# An Antibody Fv on Bacterial Dihydrofolate Reductase: A Walk Along the Interface

The target is dihydrofolate reductase from bacteria, and the binder is an antibody Fv made of a VH and a VL chain, each numbered sequentially from its first residue.

Target sequence: MSEIKIIAAIDSKRGLAKAGKIPWNLPADRSYFRKHVEDGPVAMGWNTYVSNKYKPYGKGKNIIFTRQREKPDDVAISKDAIRFFSKLKEDIWVAGGGQVYKAALPYATHLYLTRVEGNFQCDVFFPEFEDKFKLAHKEKLKTENNTKYQFEIWERK

Starting binder, VH and VL: VH: EVQLVESGPALVKPTQTLTLTCSFSGFSMSTSIVIASWIRQPPGKALEWLALIISSRRNQYITYSSSLKTRLTISKDTSKSQVVLTMTNMDPVDTATYYCARVRQLASYSSFFFGLWGRGTLVTVSS VL: QPVLTQPPSASGTPGQRVTISCSGSSSNIGRNAVSWYQQVPGTAPKLLIYGDDKRPSGVPDRFSGSKSATSASLAISGLQSEDEADYYCAALADYDDIIFVFGGGTKLTVL

Predicted structure:
């Protein structure tokens, strides 16, 4: 059984980004992300790849979903995220953005969510998930750079 | 076959602005992501990285050497298939061979490397 | 600024194995891949090793790269007279940005 693991940080309104940027600064969340995706593989959308400064995540294979005319020659490309996840036979991390999360959610087995307290008035949102997933693990509430956050793992019901 | 050729003045005076052009052939900037870099080498000395650009039609990412960033500008001209470097306030210590390079990356692991180098162009700053 | 340290010179006789070290830190070599470049005097540098240990097409298999913790090594087996050149390592300076640093270079003499 392939584990399809979404990893995301979301605010109190399931917000992901504002004006193309993550509106909070949580170094510990970035470290948490890097640790989990280290051995890969990792799938993401074009905008997420660009916002990560064109750097691959971790040591595993990175797959970029894009229909852009301009394509990176040195990374794996897929034009159809839904078809990709429907046929996948290996474990994978899904790193965003919002459209990729929506495409992956029906196939996802786990959600690794960082719950950032507050409303950061985002314009991109993580899909509703609570009717299909149950909370399996919740770490202690933490504070960094005046922002409270909590790591959670959700599993498909 | 991809090729890179540097061009620019062989001699500049102190305080002048240097403009160097790297011309790409065998590579379409309209259908491929451009990753390019400038590196210099003073006579008899080590290689020194200057700048990098990753550029698509809609997005750019640019980095500079921390010690030189206030003097450097890198840009892309897609219509001419060129990457351009400017360096302000030239000084005799800036005398060097200037190279452009095409940067490649692996699909995994944080691996960026200079896959192809131009032949270099010597720039002398008079005293 | 993080610095990659190489010995300024190395030497060997034809047929020998020589190694060239590249020492860095946890922020550069410890987190990022190392690449190696050969520069024959009077010419541009040429890619020799990328991704710590990978050879591009056309580079002989007597050139090999390795990395341990914060140090990398270039090995040349079966040393030949045409291997006399300067050798540079490079890596990203840290994890967060694409900013390169080069080693100081090693002049290899074939005796």
């Amino acid at each position: 059984m392939s584990e399809i693991k979404i990893i995301a940080a979301i605010d109190s309104k399931r917000g992901l980004a504002k004006a193309g940027k993550i509106p909070w600064n949580l170094p510990a969340d970035r470290s948490y992300f890097r640790k989990h995706v280290e051995d890969g593989p990792v799938a993401m959308g074009w905008n997420t790849y660009v916002s990560n400064k064109y750097k691959p995540y971790g040591k595993g294979k990175n797959i970029i979903f894009t229909r852009q005319r301009e394509k990176p020659d040195d990374v794996a490309i897929s034009k159809d995220a839904i078809r990709f996840f429907s046929k996948l036979k290996e474990d994978i991390w899904v790193a965003g953005g919002g459209q990729v999360y929506k495409a992956a959610l029906p196939y996802a087995t786990h959600l690794y969510l960082t719950r950032v307290e507050g409303n950061f008035q985002c314009d991109v949102f993580f899909p509703e998930f609570e009717d299909k997933f149950k909370l399996a693990h919740k770490e202690k509430l933490k504070t960094e750079n005046n922002t409270k956050y909590q790591f959670e793992i959700w599993e498909r019901k | 076959e991809v090729q890179l050729v540097e061009s620019g003045p062989a001699l500049v005076k102190p305080t002048q602005t240097l403009t160097l052009t790297c011309s790409f052939s065998g590579f379409s900037m309209s259908t491929s992501i451009v990753i390019a870099s400038w590196i210099r080498q003073p006579p008899g000395k080590a290689l020194e990285w200057l700048a990098l650009i990753i550029s698509s039609r809609r997005n750019q990412y640019i980095t500079y050497s921390s010690s030189l960033k206030t003097r450097l500008t890198i840009s892309k001209d897609t219509s001419k298939s060129q990457v351009v470097l400017t360096m302000t306030n030239m000084d005799p210590v800036d005398t060097a061979t200037y190279y452009c390079a095409r940067v490649r990356q692996l699909a995994s692991y944080s691996s960026f490397f200079f896959g192809l180098w131009g032949r270099g162009t010597l720039v002398t700053v008079s005293s | 600024q993080p610095v990659l340290t190489q010995p300024p010179s190395a030497s060997g006789t034809p047929g020998q194995r020589v190694t060239i070290s590249c020492s860095g830190s946890s922020s550069n070599i410890g987190r990022n891949a190392v690449s190696w470049y050969q520069q024959v005097p009077g010419t541009a540098p040429k890619l020799l090793i990328y991704g710590d240990d990978k050879r591009p097409s056309g580079v002989p298999d007597r050139f090999s790269g390795s990395k341990s913790a914060t140090s990398a090594s270039l090995a040349i087996s079966g040393l030949q007279s045409e291997d006399e050149a300067d050798y540079y390592c490079a890596a990203l300076a840290d994890y967060d940005d694409i900013i390169f640093v080069f080693g100081g270079g090693t002049k290899l003499t074939v005796l």

Every structure and every binding outcome described here was computed by a model; none was measured.

## CDR-H3 and the D73–D74 stretch

The first variant carried one substitution in CDR-H3 of VH, R104K, and was compared with the starting design, which was the running best at this point. The prediction was a loss. In the starting design, VH R104 formed a salt bridge with the target's D74. With K104 the model found no reliable placement for the binder, so there were no new contacts to compare. Lysine keeps the positive charge, so charge alone does not account for the result; arginine's greater capacity for hydrogen bonding may have mattered. The starting design stayed the running best.

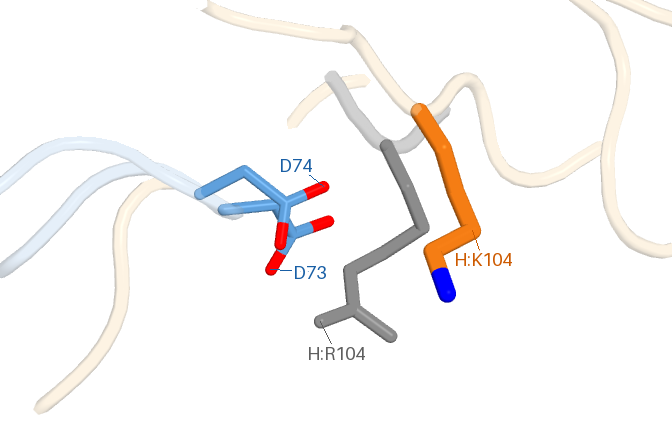
Close-up of VH R104K, with the old side chain in gray, the new one in orange and the target's D73 and D74 in blue. Each close-up shows one of several predicted models, with close polar atoms joined by dashes; the text follows the consensus of the predictions, so the two can differ.

The next variant combined three VH substitutions: S32N in CDR-H1, N59D in CDR-H2 and L106R in CDR-H3. It was predicted to engage the target far more strongly than the running best did. At position 59, the old asparagine packed against the target's V50; D59 kept that contact, hydrogen-bonded to W46, and added a hydrogen bond from its own backbone to Y54. At position 106, leucine had only grazed P56 and D74, whereas R106 formed a salt bridge with D73 and lay against D74. Position 32 made only slight contact before and after. Salt bridges from VH R102 to D73 and from VH R104 to D74 were lost in exchange. An arginine facing two aspartates is a sensible pairing of opposite charges, but the three substitutions arrived together, so none can be given the credit. This variant became the running best.

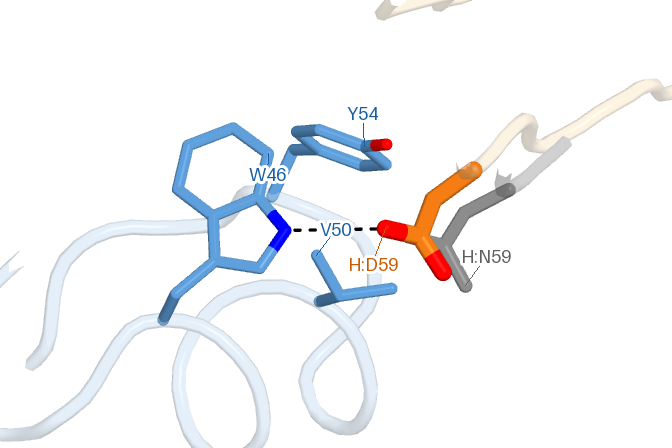
Close-up of VH N59D beside the target's W46, V50 and Y54.

A107Q followed, again in CDR-H3. The model expected this substitution to make the binder more potent than the running best. VH A107 had rested on the target's P56, with its backbone hydrogen-bonded to D74. Q107 kept the backbone bond, and its side chain added a hydrogen bond to the backbone of D74 while packing against D74 and K61. The contact with P56 was given up. The likely reason is that glutamine's longer, polar side chain can form a hydrogen bond that alanine's methyl group cannot. A107Q was carried forward.

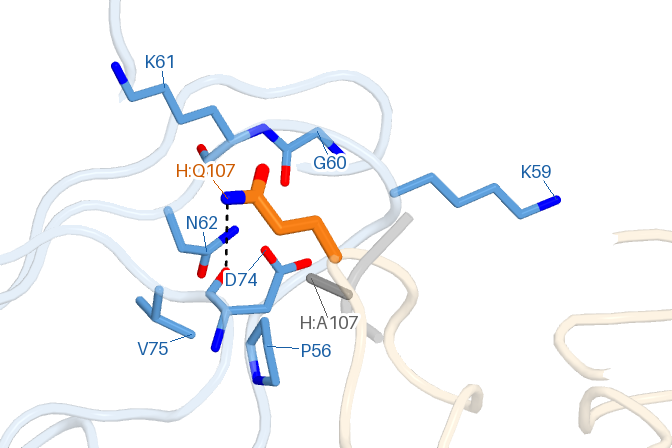
Close-up of VH A107Q among the target's P56, K59, G60, K61, N62, D74 and V75.

## CDR-H2 and the surface from W46 to Q68

Benchmarked against the running best, the R58D variant, altered in CDR-H2 of VH, was predicted to rank higher for binding. R58 had made no lasting contact with the target, and D58 only grazed Q68. Elsewhere, VH Q105 gained packing on P56 but lost its hydrogen bonds to Y49 and to the backbone of Y54. These contacts do not explain the gain. One inference is that a negative charge suits this area better than a positive one, since the target's basic R69 sits next to Q68 in sequence. R58D joined the running best.

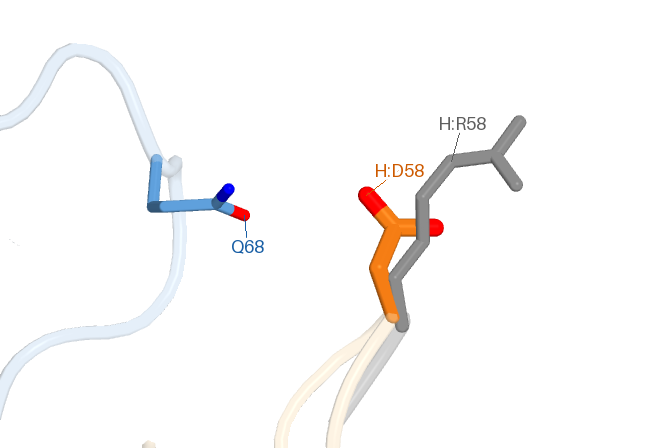
Close-up of VH R58D near the target's Q68.

Next came S56Y, also in CDR-H2. The predicted verdict was a large loss. VH S56 packed against the target's W46 and Y54 and hydrogen-bonded to Y54. With Y56, the model could not place the binder on the target with any confidence, so the fate of those contacts is unknown. A plausible reading is that the space filled by a small serine had no room for a bulky aromatic ring. The running best was unchanged.

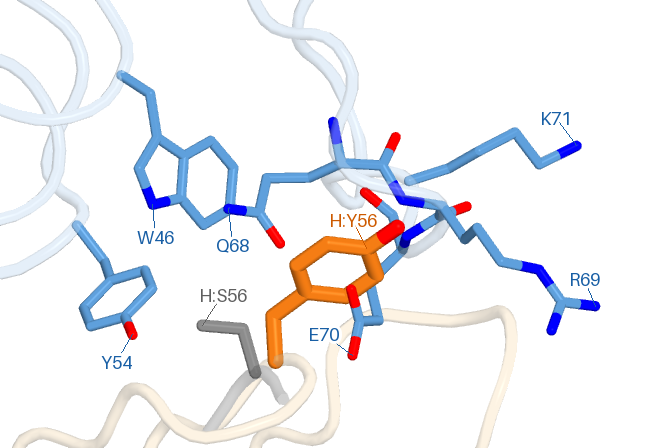
VH S56Y laid onto the earlier design's pose, near the target's W46, Y54, Q68, R69, E70 and K71.

The Y61N variant, at the far end of CDR-H2, was predicted to engage the target less strongly than the running best did. Both the old tyrosine and the new asparagine packed against the target's K53 and Y54, so the partners were the same. Asparagine is smaller and has no aromatic ring, which probably left less surface to cover them. There were also shifts at a distance: VH Q105 moved from P56 to D73, VH Y109 gained K59, VH I33 lost E70, and the backbone of VL D96 lost its hydrogen bond to K53. Y61 was retained.

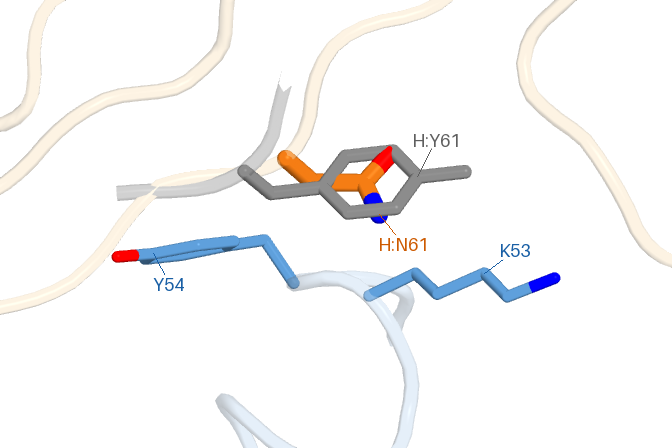
Close-up of VH Y61N beside the target's K53 and Y54.

Three VH substitutions then came together: I54L in CDR-H2, with R106Y and Q107L in CDR-H3. Relative to the running best, they were expected to make the binder far less potent. L54 still packed on the target's Y54, as isoleucine had. Y106 lay against D73 and D74 but could not replace arginine's salt bridge with D73. L107 touched more residues than glutamine had, namely P56, N62, I64, P72 and V75, yet it lost the side-chain hydrogen bond to the backbone of G60. VH I33 also lost W46 and Y54. Losing charged and polar partners beside the aspartates may have outweighed the added nonpolar contact, though the combination does not show which change did the harm. The running best stood.

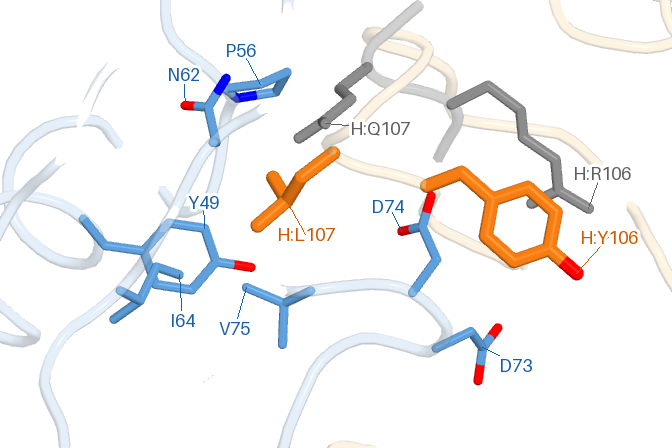
Close-up of VH R106Y and Q107L among the target's Y49, P56, N62, I64, D73, D74 and V75.

## CDR-H1 and the E70–K71 stretch

Benchmarked against the running best, the I33K variant, altered in CDR-H1 of VH, was predicted to rank far lower for binding. I33 packed against five target residues, W46, Y54, E70, K71 and P72, and its backbone paired with that of K71. No trustworthy placement emerged with K33. The probable reason is that a charged side chain is a poor substitute for a greasy one against W46, Y54 and P72. I33 stayed.

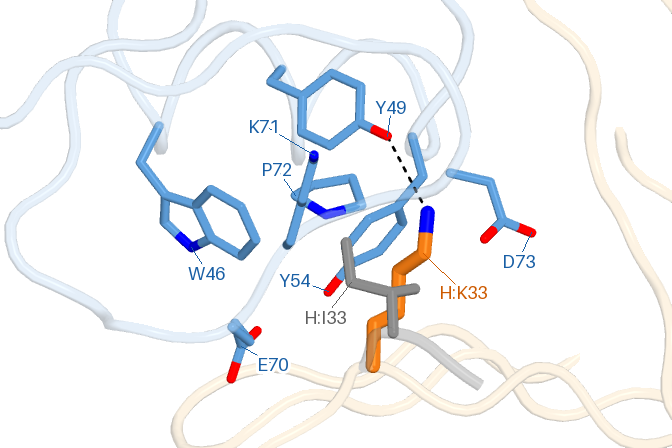
Close-up of VH I33K near the target's W46, Y49, Y54, E70, K71, P72 and D73.

One position earlier, N32K was tried. The prediction was again a loss, this time a more moderate one. Both N32 and K32 made only slight contact with the target's E70 and K71. Farther off, the salt bridge with D73 passed from VH R106 to VH R102, and the backbone of VL D96 lost its hydrogen bond to K55. A second positive charge near K71 may have been unwelcome, although E70 close by could have offset it. N32 was kept.

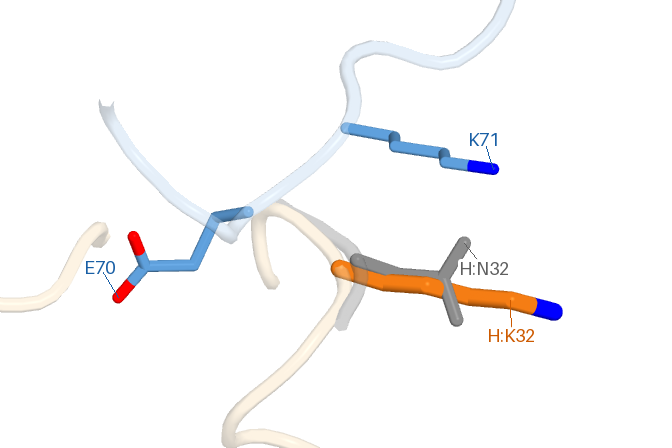
Close-up of VH N32K beside the target's E70 and K71.

## Across the heavy-chain loops

The next variant changed three CDR-H3 residues of VH: Q105L, Q107S and S110G. It was predicted to engage the target less strongly than the running best did. L105 packed on the target's P56 and D73 and kept its backbone hydrogen bond to D73. S107 kept P56 and the backbone bond to D74, and its side chain hydrogen-bonded to D74, but the bond to the backbone of G60 was gone. G110 has no side chain to replace the hydrogen bond that S110 had made to the backbone of G58. Those two lost bonds may have contributed, but the substitutions cannot be separated. The running best did not change.

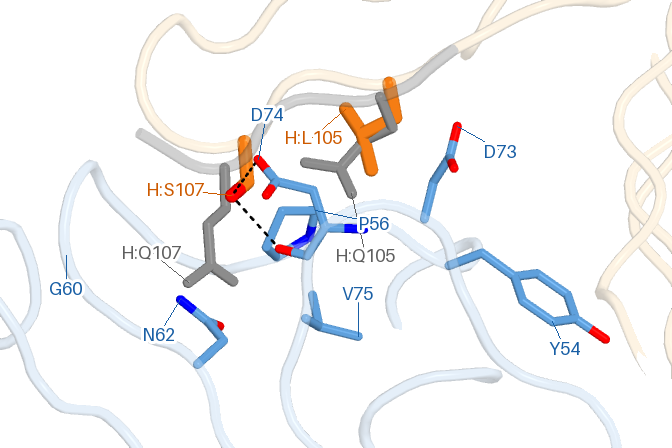
Close-up of VH Q105L and Q107S among the target's Y54, P56, G60, N62, D73, D74 and V75.

T31W in CDR-H1 was then joined by I54M and R57K in CDR-H2, all in VH. Together they were expected to leave the binder less potent than the running best. W31 gained packing on the target's R69 and kept its backbone pairing with K71. M54 still packed on Y54, and the backbone of K57 still hydrogen-bonded to E70. The backbones of VH S30 and S56 even gained hydrogen bonds, to R69 and Y54, while that of VL D96 lost one to K55. On balance, the contacts do not explain the result. None of the three was carried forward.

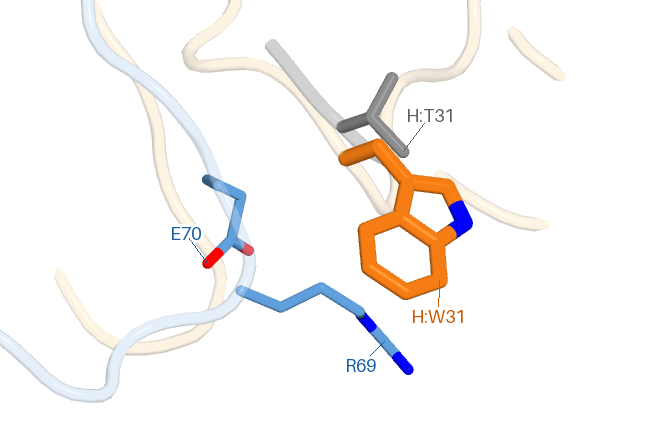
Close-up of VH T31W near the target's R69 and E70.

Benchmarked against the running best, the Q107A variant, which restored the starting residue in CDR-H3 of VH, was predicted to rank lower for binding. Q107 had packed on the target's P56 and D74, with its side chain hydrogen-bonded to the backbone of G60. A107 kept P56 and the backbone bond to D74 but lost the rest. This mirrors A107Q: the polar side chain appears to be what helps here. Q107 remained.

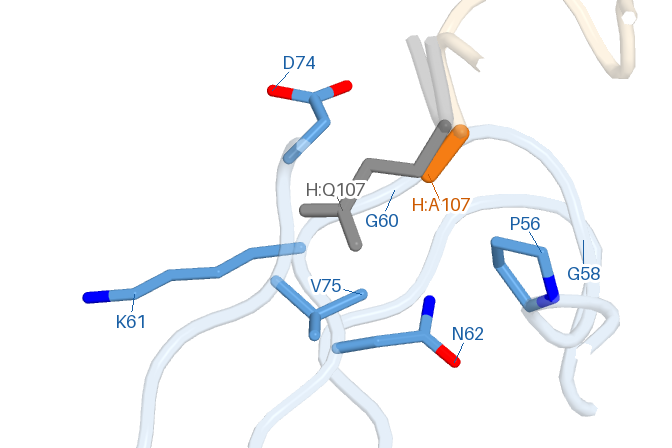
Close-up of VH Q107A among the target's P56, G58, G60, K61, N62, D74 and V75.

Another VH triple combined N32R in CDR-H1 with S56Q and Y61L in CDR-H2. The predicted verdict was a large loss. The residues being replaced had grazed the target's E70 and K71 (N32), packed on W46 and Y54 (S56), and covered K53 and Y54 (Y61). The model gave no dependable placement for the variant, so its contacts cannot be read. A larger side chain at 56 and the missing ring at 61 are both plausible causes, but neither can be singled out. The running best was retained.

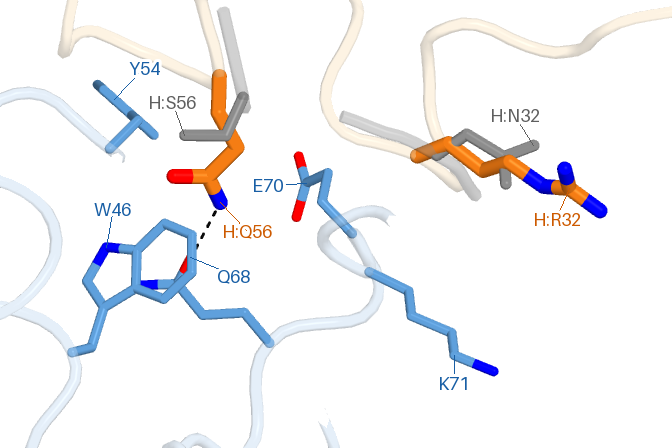
Close-up of VH N32R and S56Q near the target's W46, Y54, Q68, E70 and K71.

S55N, in CDR-H2 of VH, came last. This variant was predicted to engage the target less strongly than the running best did. Serine and asparagine alike only grazed the target's Y54, and no other contact changed, so the contacts offer no explanation. S55 was kept.

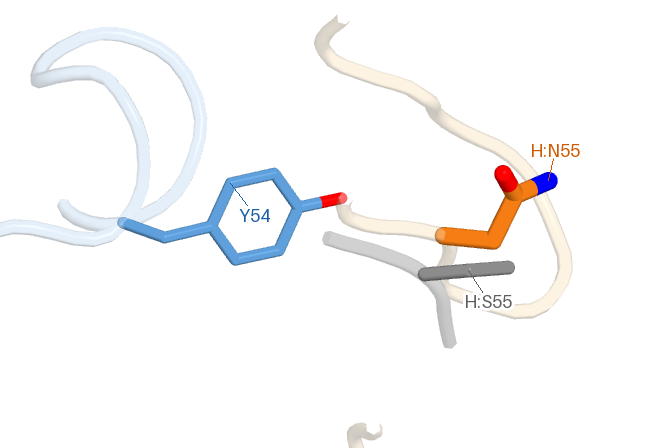
Close-up of VH S55N beside the target's Y54.

The overall best was therefore the variant that added R58D. It carries S32N, R58D, N59D, L106R and A107Q, all in VH, and was predicted to bind far better than the starting design.

Final binder, VH and VL: VH: EVQLVESGPALVKPTQTLTLTCSFSGFSMSTNIVIASWIRQPPGKALEWLALIISSRDDQYITYSSSLKTRLTISKDTSKSQVVLTMTNMDPVDTATYYCARVRQRQSYSSFFFGLWGRGTLVTVSS VL: QPVLTQPPSASGTPGQRVTISCSGSSSNIGRNAVSWYQQVPGTAPKLLIYGDDKRPSGVPDRFSGSKSATSASLAISGLQSEDEADYYCAALADYDDIIFVFGGGTKLTVL

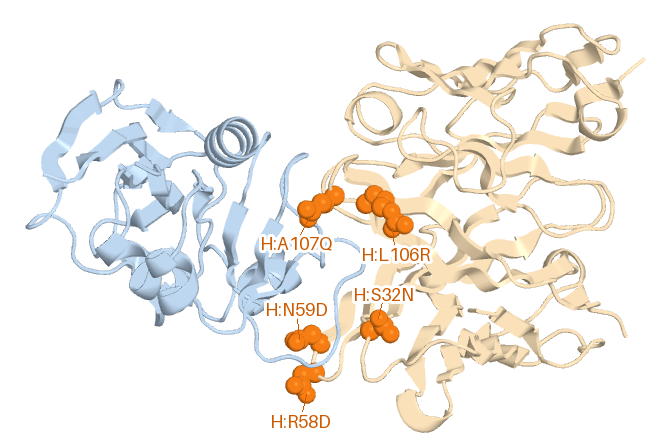
The whole final complex, with the target in pale blue, the binder in pale orange and the side chains that differ from the start as orange spheres.

## What this target wants from a binder

The predictions favor a nonpolar side chain at VH 33, where isoleucine sits among W46, Y54 and P72 and lysine fared far worse. They favor a small residue at VH 56, since the bulkier tyrosine did badly alone, as did glutamine in a combination. They favor tyrosine at VH 61, against K53 and Y54. Serine at VH 55 and asparagine at VH 32 were also preferred to the alternatives tried, for reasons the contacts leave unclear.

Opposite the target's D73 and D74, CDR-H3 should offer positive charge and hydrogen bonds. Glutamine at VH 107 has the firmest support, having beaten alanine in both directions. Arginine at VH 104 was preferred to lysine. Arginine at VH 106 and aspartate at VH 59 look favorable, but they arrived together and were never tested apart. Aspartate at VH 58 was favored over arginine, although its contacts are slight.

What to avoid, on these predictions, is a charge in the nonpolar pocket around VH 33, bulk at VH 56, and trading the polar groups facing the aspartates for greasy ones. The VL contacts, with Y95 on R34, D97 bridging to K53 and I98 on K55, were never varied, so their importance remains an open question.